Designing a minibinder against Vibrio YjbG

The target is the YjbG polysaccharide synthesis-related protein from Vibrio.

Target sequence: MRLLKLLSILGICFFSNTIHAALHQTTVELTLPSKSLSFNGKVRVLELIQAGIQQGAYIDYTLATTLFDESKQAREEVSSLRSFVLNQLMQKNLTSHPFYKFLQKNSFSKRMLSNLDLDELRLHQEKNPLVNGNLSLHTPKRTDKVLFLGNLDKIVVIKDQQGIPLSNILENIGAVYDNRKPYPVIIYPDGNVVTPAKGSWRNTYYYLPPLSIVYFPFDDYQQSELDQNIVELLTLLKTHQ

Starting minibinder: MRIRVRVRARGRRFEVEFEDDDLDDDADDDEVLAAAQALFVRGSDPVIEEFTRESSRGVRTVRVS

Predicted complex (target, then binder):
Amino acid sequence: MRLLKLLSILGICFFSNTIHAALHQTTVELTLPSKSLSFNGKVRVLELIQAGIQQGAYIDYTLATTLFDESKQAREEVSSLRSFVLNQLMQKNLTSHPFYKFLQKNSFSKRMLSNLDLDELRLHQEKNPLVNGNLSLHTPKRTDKVLFLGNLDKIVVIKDQQGIPLSNILENIGAVYDNRKPYPVIIYPDGNVVTPAKGSWRNTYYYLPPLSIVYFPFDDYQQSELDQNIVELLTLLKTHQ
Amino acid sequence: MRIRVRVRARGRRFEVEFEDDDLDDDADDDEVLAAAQALFVRGSDPVIEEFTRESSRGVRTVRVS
């Protein structure tokens, strides 16, 4: 009886902990300020953000405001994508390249919801879903920085560029841009990807919102598994700005 | 060394920031300016108005034009 009671108590504690984890507990890590929120069960995105604001978060830039999935499965999927990209770059002898080092130094998470706007969440129930699990809420400041990287000799940050078309910037930065390279891919802060068509630079101006990424492919993007996987990975970048 | 360059090109102003690991923390301002100038197309008209150099030795702004 004494040994059986000890085994039963241990079994009950283990079983109770397993049941609690399976009941859709929701945790949300804030990045600014660095705090953790907990909810019993599912939570509406609006309620999640309002709780974050009460703990000191501030939505400065809605286009870049993002909810990430931090579940073990999501982390493993992102880690696999990042490892695949790094291995492909290694096979190209690019382990000393600035972009390879960038991928090693930066963090990536699975994007769940983007462009989180309090007014839209309040007005449109379809934009205010229930969410659950291990999440993080990123609320970057609106800083006019655009990141230029990929098949370049240096990683370059362009600042104070609002109102200047991308084509004009590229005409001045020759050490970054070579007219013989493939056209760059534009990655917006909400994760939207634009691939300007060949020749569109003459007839269409692209203006970059703050925190956009300009990616220079290593190959022809449309035919390159590597470049497509890199762009997918870059849409998952967690900015610290 | 982290370098920020204020540039005027064709009547528009923007800033370019990059890191240069080949520059020593005690590099003179002419060496830093040359690294900044190397980012731009030769024969184009970008004018470097100033640059800021940032290293373990501190932050300093140099006016060029």

All structures and outcomes here are computed predictions, untested by experiment.

1. Problem: The starting binder is the first template, meaning the best design so far. What do the replacements V16Y and E17Q, in its second strand, do? Solution: Predicted affinity decreases sharply. Y16 adds target V156 to the I158 contact that valine makes. Q17 keeps the backbone hydrogen bond to target V157 but trades a salt bridge with target K159 for a hydrogen bond. Ring bulk or lost charge could be responsible.

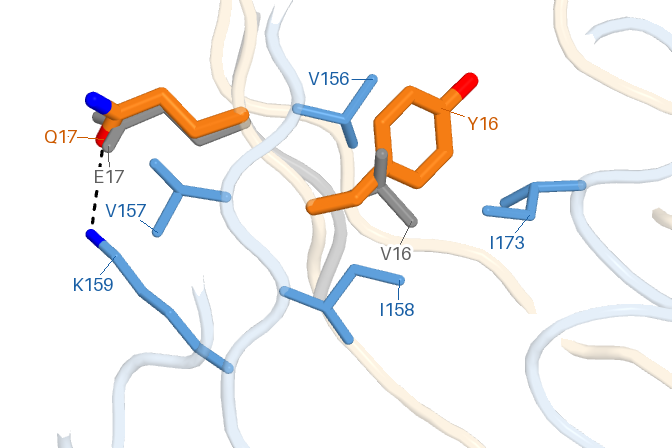
V16Y and E17Q near target V156, V157, I158 and K159, with old side chains gray, new ones orange and target residues blue. In every panel, a dashed line is a polar contact in that particular model; some don't hold up in repeat predictions, and the text doesn't count them.

2. Problem: How does the design fare with L39M in the helix and V41I in the following loop? Solution: It ranks about the same, and the template stays. M39 rests against target K154 but lacks leucine's backbone hydrogen bonds to target G174 and A175. I41 loses valine's hold on target N172 and G174. A new hydrogen bond from binder S44 to that asparagine may compensate.

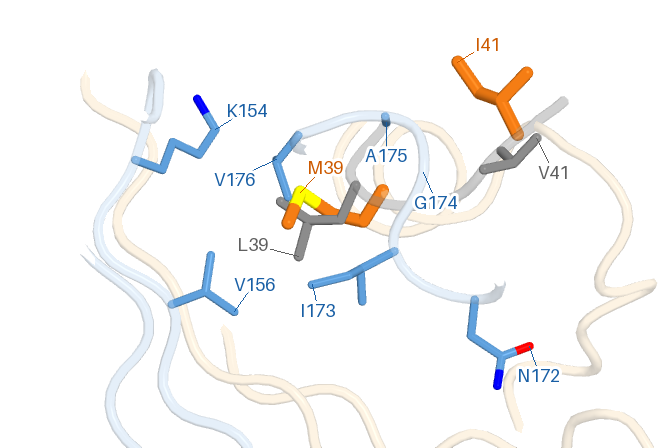
L39M and V41I with target K154, N172, G174 and A175.

3. Problem: What if R12F accompanies E17Q in the second strand? Solution: Predicted affinity is essentially unchanged, so neither is kept. F12 gives up arginine's hydrogen bond to the target G163 backbone and lies against target I164 and N168. Q17 again hydrogen-bonds to target K159. The salt bridge seems dispensable, casting suspicion on the tyrosine in design 1.

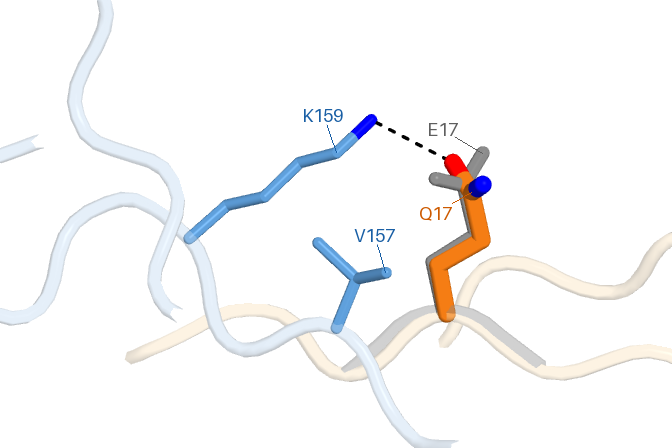
E17Q beside target V157 and K159.

4. Problem: What follows from E17K together with V41I? Solution: The design is predicted to bind much worse. K17 puts a positive charge beside target K159, replacing an attraction, while I41 retains only the contact with target G174. Binder F14 also loses target I164. Since V41I is tolerated in design 2, repulsion between the lysines is the likelier cause.

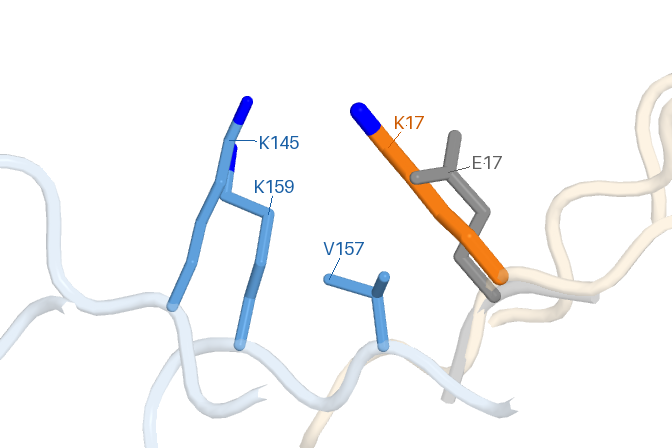
E17K beside target V157 and K159.

5. Problem: How do R12Q in the strand and the loop replacements F40L and P46L compare with the template? Solution: The modelled interface improves, and this design becomes the template. Q12 stays against target I164 without the hydrogen bond to target G163. L40 only grazes target I173, where phenylalanine sits firmly. L46 settles against target N172, which proline merely brushes. That closer fit may help, but the replacements are not separated here.

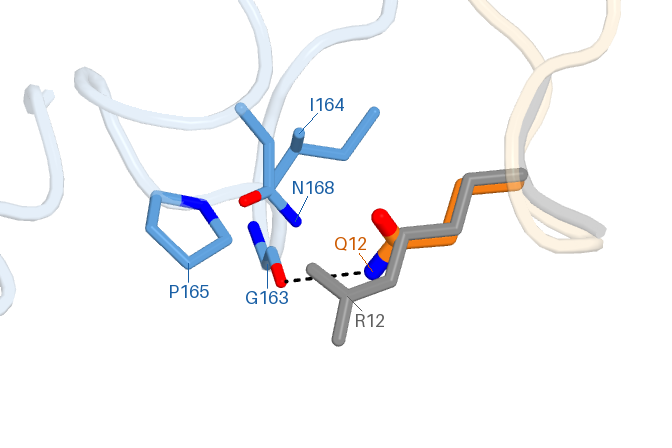
R12Q with target G163, I164 and N168.

6. Problem: What happens with R4W in the first strand and D20W in the second? Solution: This design ranks far lower. W4 removes a positive charge near target K159 but makes little contact. W20 leans on target K154 in place of aspartate's salt bridge, and binder L39 loses its backbone bond to target A175. Hydrophobic bulk may be a poor substitute for the charge pair.

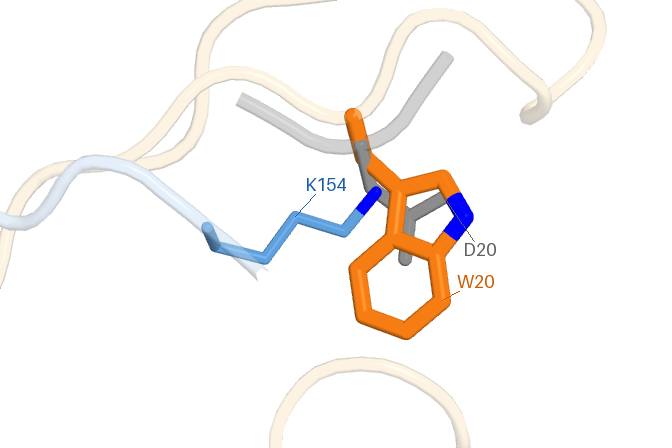
D20W beside target K154.

7. Problem: What is the effect of combining E17D, L40A and L46W? Solution: The modelled interface deteriorates badly. D17 preserves glutamate's bonds to target V157 and K159, A40 remains marginal at the interface, and W46 reaches target I173 as well as N172. Binder L39 loses target V156, but the contacts hardly explain so large a drop.

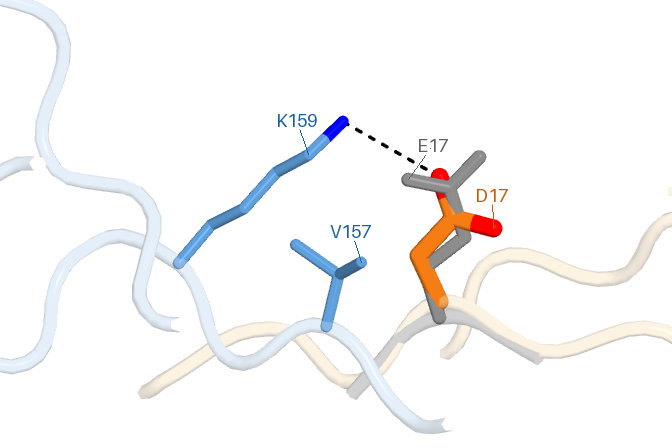
E17D beside target V157 and K159.

8. Problem: Where do the loop replacements R10K and L46E, plus L39G in the helix, leave the design? Solution: Predicted affinity is much lower. K10 maintains the salt bridge to target E171. G39 forfeits leucine's contact with target V156 and its backbone bond to target A175, and E46 scarcely meets target N172. Removing both leucines probably costs hydrophobic contact, and glycine may also loosen the helix.

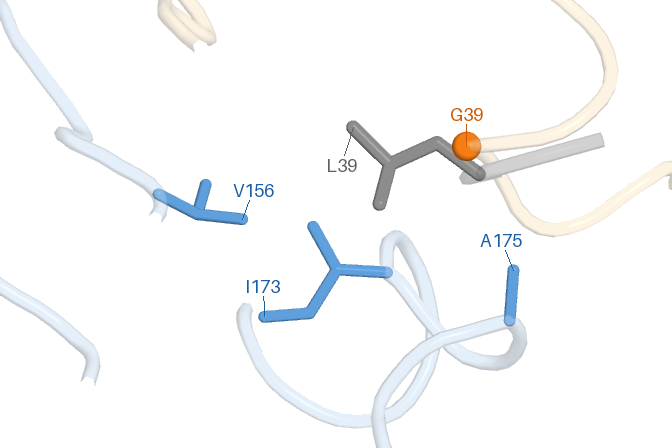
L39G with target V156, I173 and A175.

9. Problem: What comes of F14T and E17R in the second strand? Solution: The design ranks far lower, and its placement on the target is too uncertain to read contacts from. In the template, F14 covers target I164 and E17 pairs with target K159. Threonine offers less hydrophobic surface, and arginine would bring a like charge, as lysine does in design 4. Either could contribute.

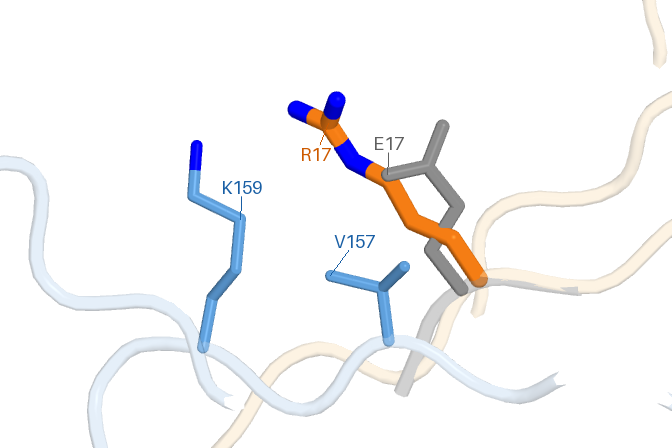
E17R with target V157 and K159.

10. Problem: How does the binder respond to R6L in the first strand and L39V in the helix? Solution: It is predicted to bind worse. L6 cannot form arginine's salt bridge with target D160 and finds no lasting contact. V39 keeps the backbone bond to target A175 but meets target K154 instead of V156. Both the lost charge pair and the shorter, branched side chain are plausible costs.

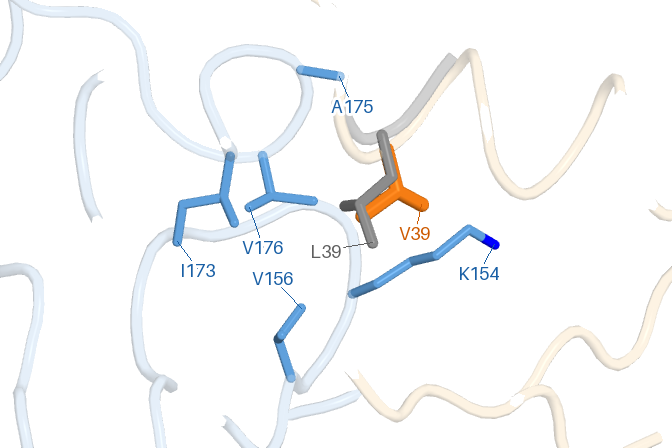
L39V with target K154, V156 and A175.

11. Problem: What does V16Y do alone? Solution: Predicted affinity decreases steeply. Y16 contacts target V156 and I173 rather than I158. Meanwhile, binder L39 loses target V156 and binder R10 loses its salt bridge to target E171. The large, polar-tipped ring seems to fit this hydrophobic patch poorly, which could also account for design 1.

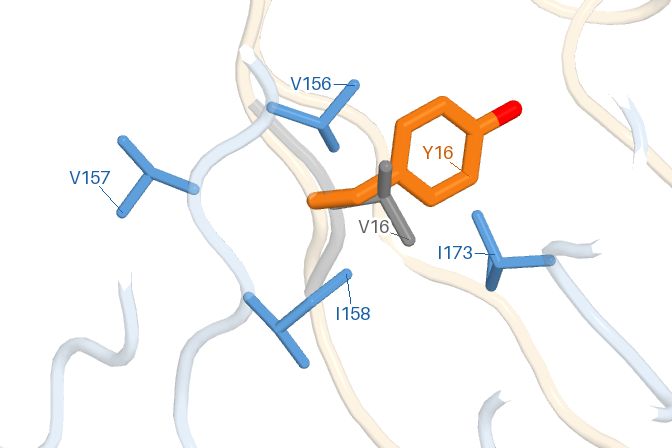
V16Y among target V156, I158 and I173.

12. Problem: What about L40F, which restores the starting loop residue? Solution: Predicted affinity increases, making this the new template. F40 rests against target I173, which leucine only skims. The broader hydrophobic face apparently outweighs binder L39's lost contacts with target V156 and A175. The gain in design 5 therefore probably comes from R12Q, P46L or both.

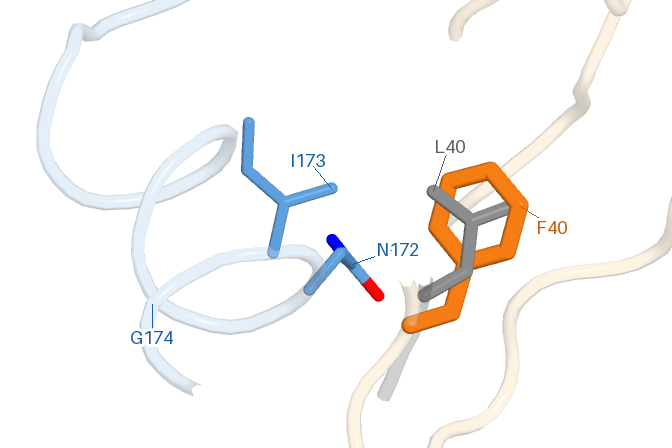
L40F beside target N172, I173 and G174.

13. Problem: How do V16L and E19D in the second strand fare alongside the loop replacement R57L? Solution: The design is predicted to bind far worse. L16 only brushes target V157 and I158, lacking valine's firmer contact with I158. D19 loses a faint contact with target K154, and position 57 has no stable contact either way. Binder L46 also loses target N172. The interface appears to shift, but no single replacement can be blamed.

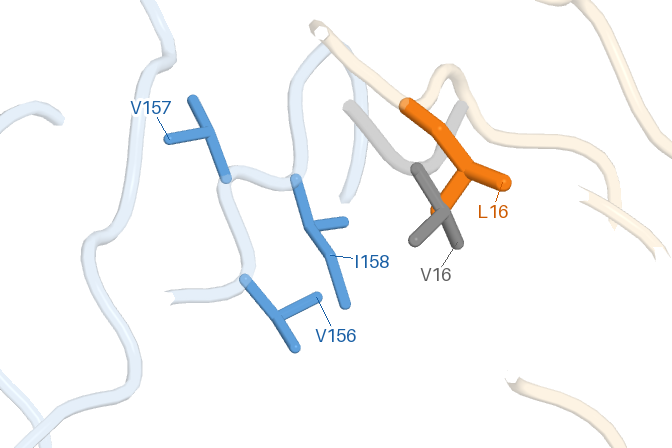
V16L with target V156, V157 and I158.

14. Problem: What if V16L is paired with V41N in the loop? Solution: This design ranks higher and takes over as the template. L16 now lies against target V156 and I173, much as tyrosine does but with a smaller, flexible side chain. N41 keeps valine's backbone bond to target N172 and adds hydrogen bonds to the backbone of target L170, E171, G174 and A175. Binder F40 loses target I173, while binder F14 gains target I169. Asparagine's amide plausibly satisfies exposed backbone groups at the end of the target helix, though its share of the gain is not isolated.

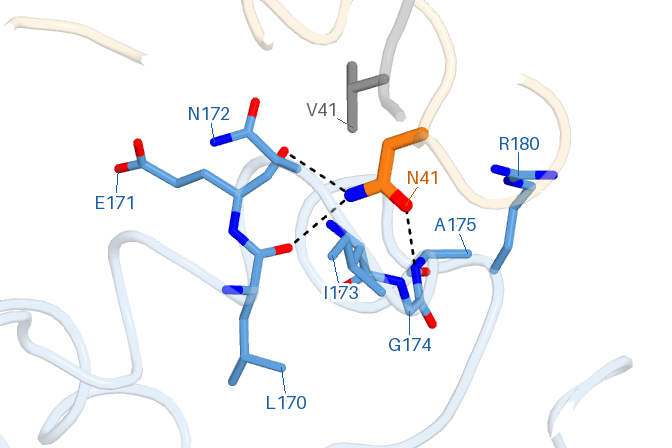
V41N with target L170, E171, N172, G174 and A175.

15. Problem: What does F14I alone change in the second strand? Solution: Predicted affinity is far lower. I14 still touches target I164 but misses I169, which phenylalanine reaches. Binder R6, R10 and Q12 also lose their polar links to target D160, E171 and N168, respectively. The ring seems to fill a hydrophobic space and steady its surroundings, consistent with the drop in design 9.

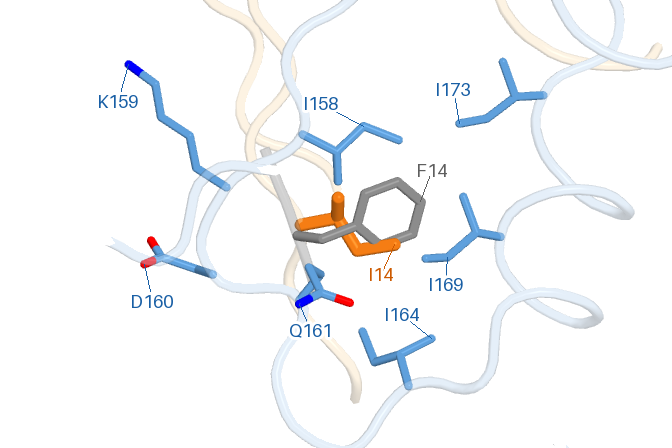
F14I with target I158, I164 and I169.

16. Problem: How does E17Q fare by itself? Solution: Predicted affinity holds about level, and the template stays. Q17 retains the backbone bond to target V157 and swaps the salt bridge with target K159 for a hydrogen bond. Binder E15 now forms a salt bridge with that lysine, which may offset the lost charge.

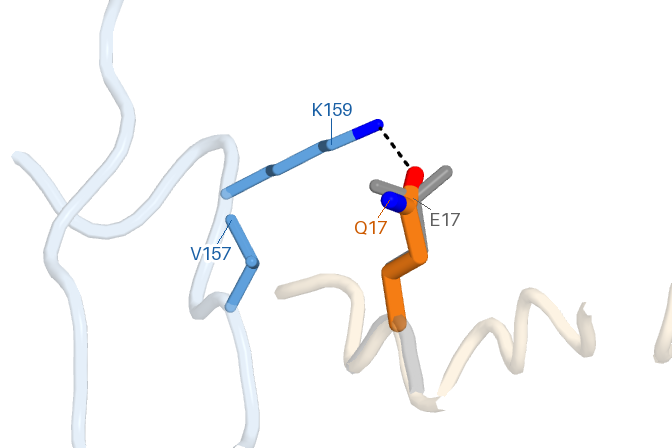
E17Q beside target V157 and K159.

The best overall is design 14, which carries R12Q, V16L, V41N and P46L. It ranks far higher than the starting binder, and its interface is predicted with confidence.

Final minibinder: MRIRVRVRARGQRFELEFEDDDLDDDADDDEVLAAAQALFNRGSDLVIEEFTRESSRGVRTVRVS

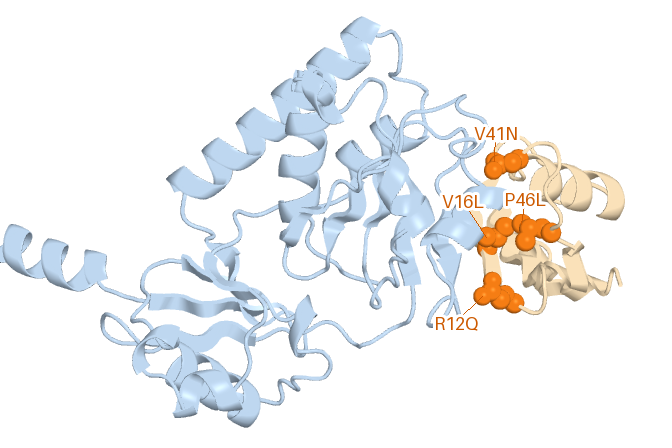
The final complex, with the target pale blue, the binder pale orange and side chains that differ from the start as orange spheres.

The predictions favor a binder strand that pairs, through the backbone of positions 15 and 17, with target K159 and V157. Beside this pairing, they favor phenylalanine at binder position 14 against target I164 and I169, and a moderate aliphatic side chain at 16, with leucine meeting target V156 and I173 in the best design. Glutamate or glutamine suits position 17.

Around the end of the target helix, the favored binder has leucine at 39 and 46, phenylalanine rather than leucine at 40, and asparagine at 41 to bond with the target backbone. Binder Q12 hydrogen-bonds to target N168, while binder R6, R10, D20 and R42 form salt bridges with target D160, E171, K154 and D178, respectively.

The clearest things to avoid are tyrosine at 16 and shrinking F14 to isoleucine, each predicted to be very costly alone. Positive charge at 17, tryptophan at 20 and shorter side chains at 39 also look unfavorable, although they appear only alongside other replacements.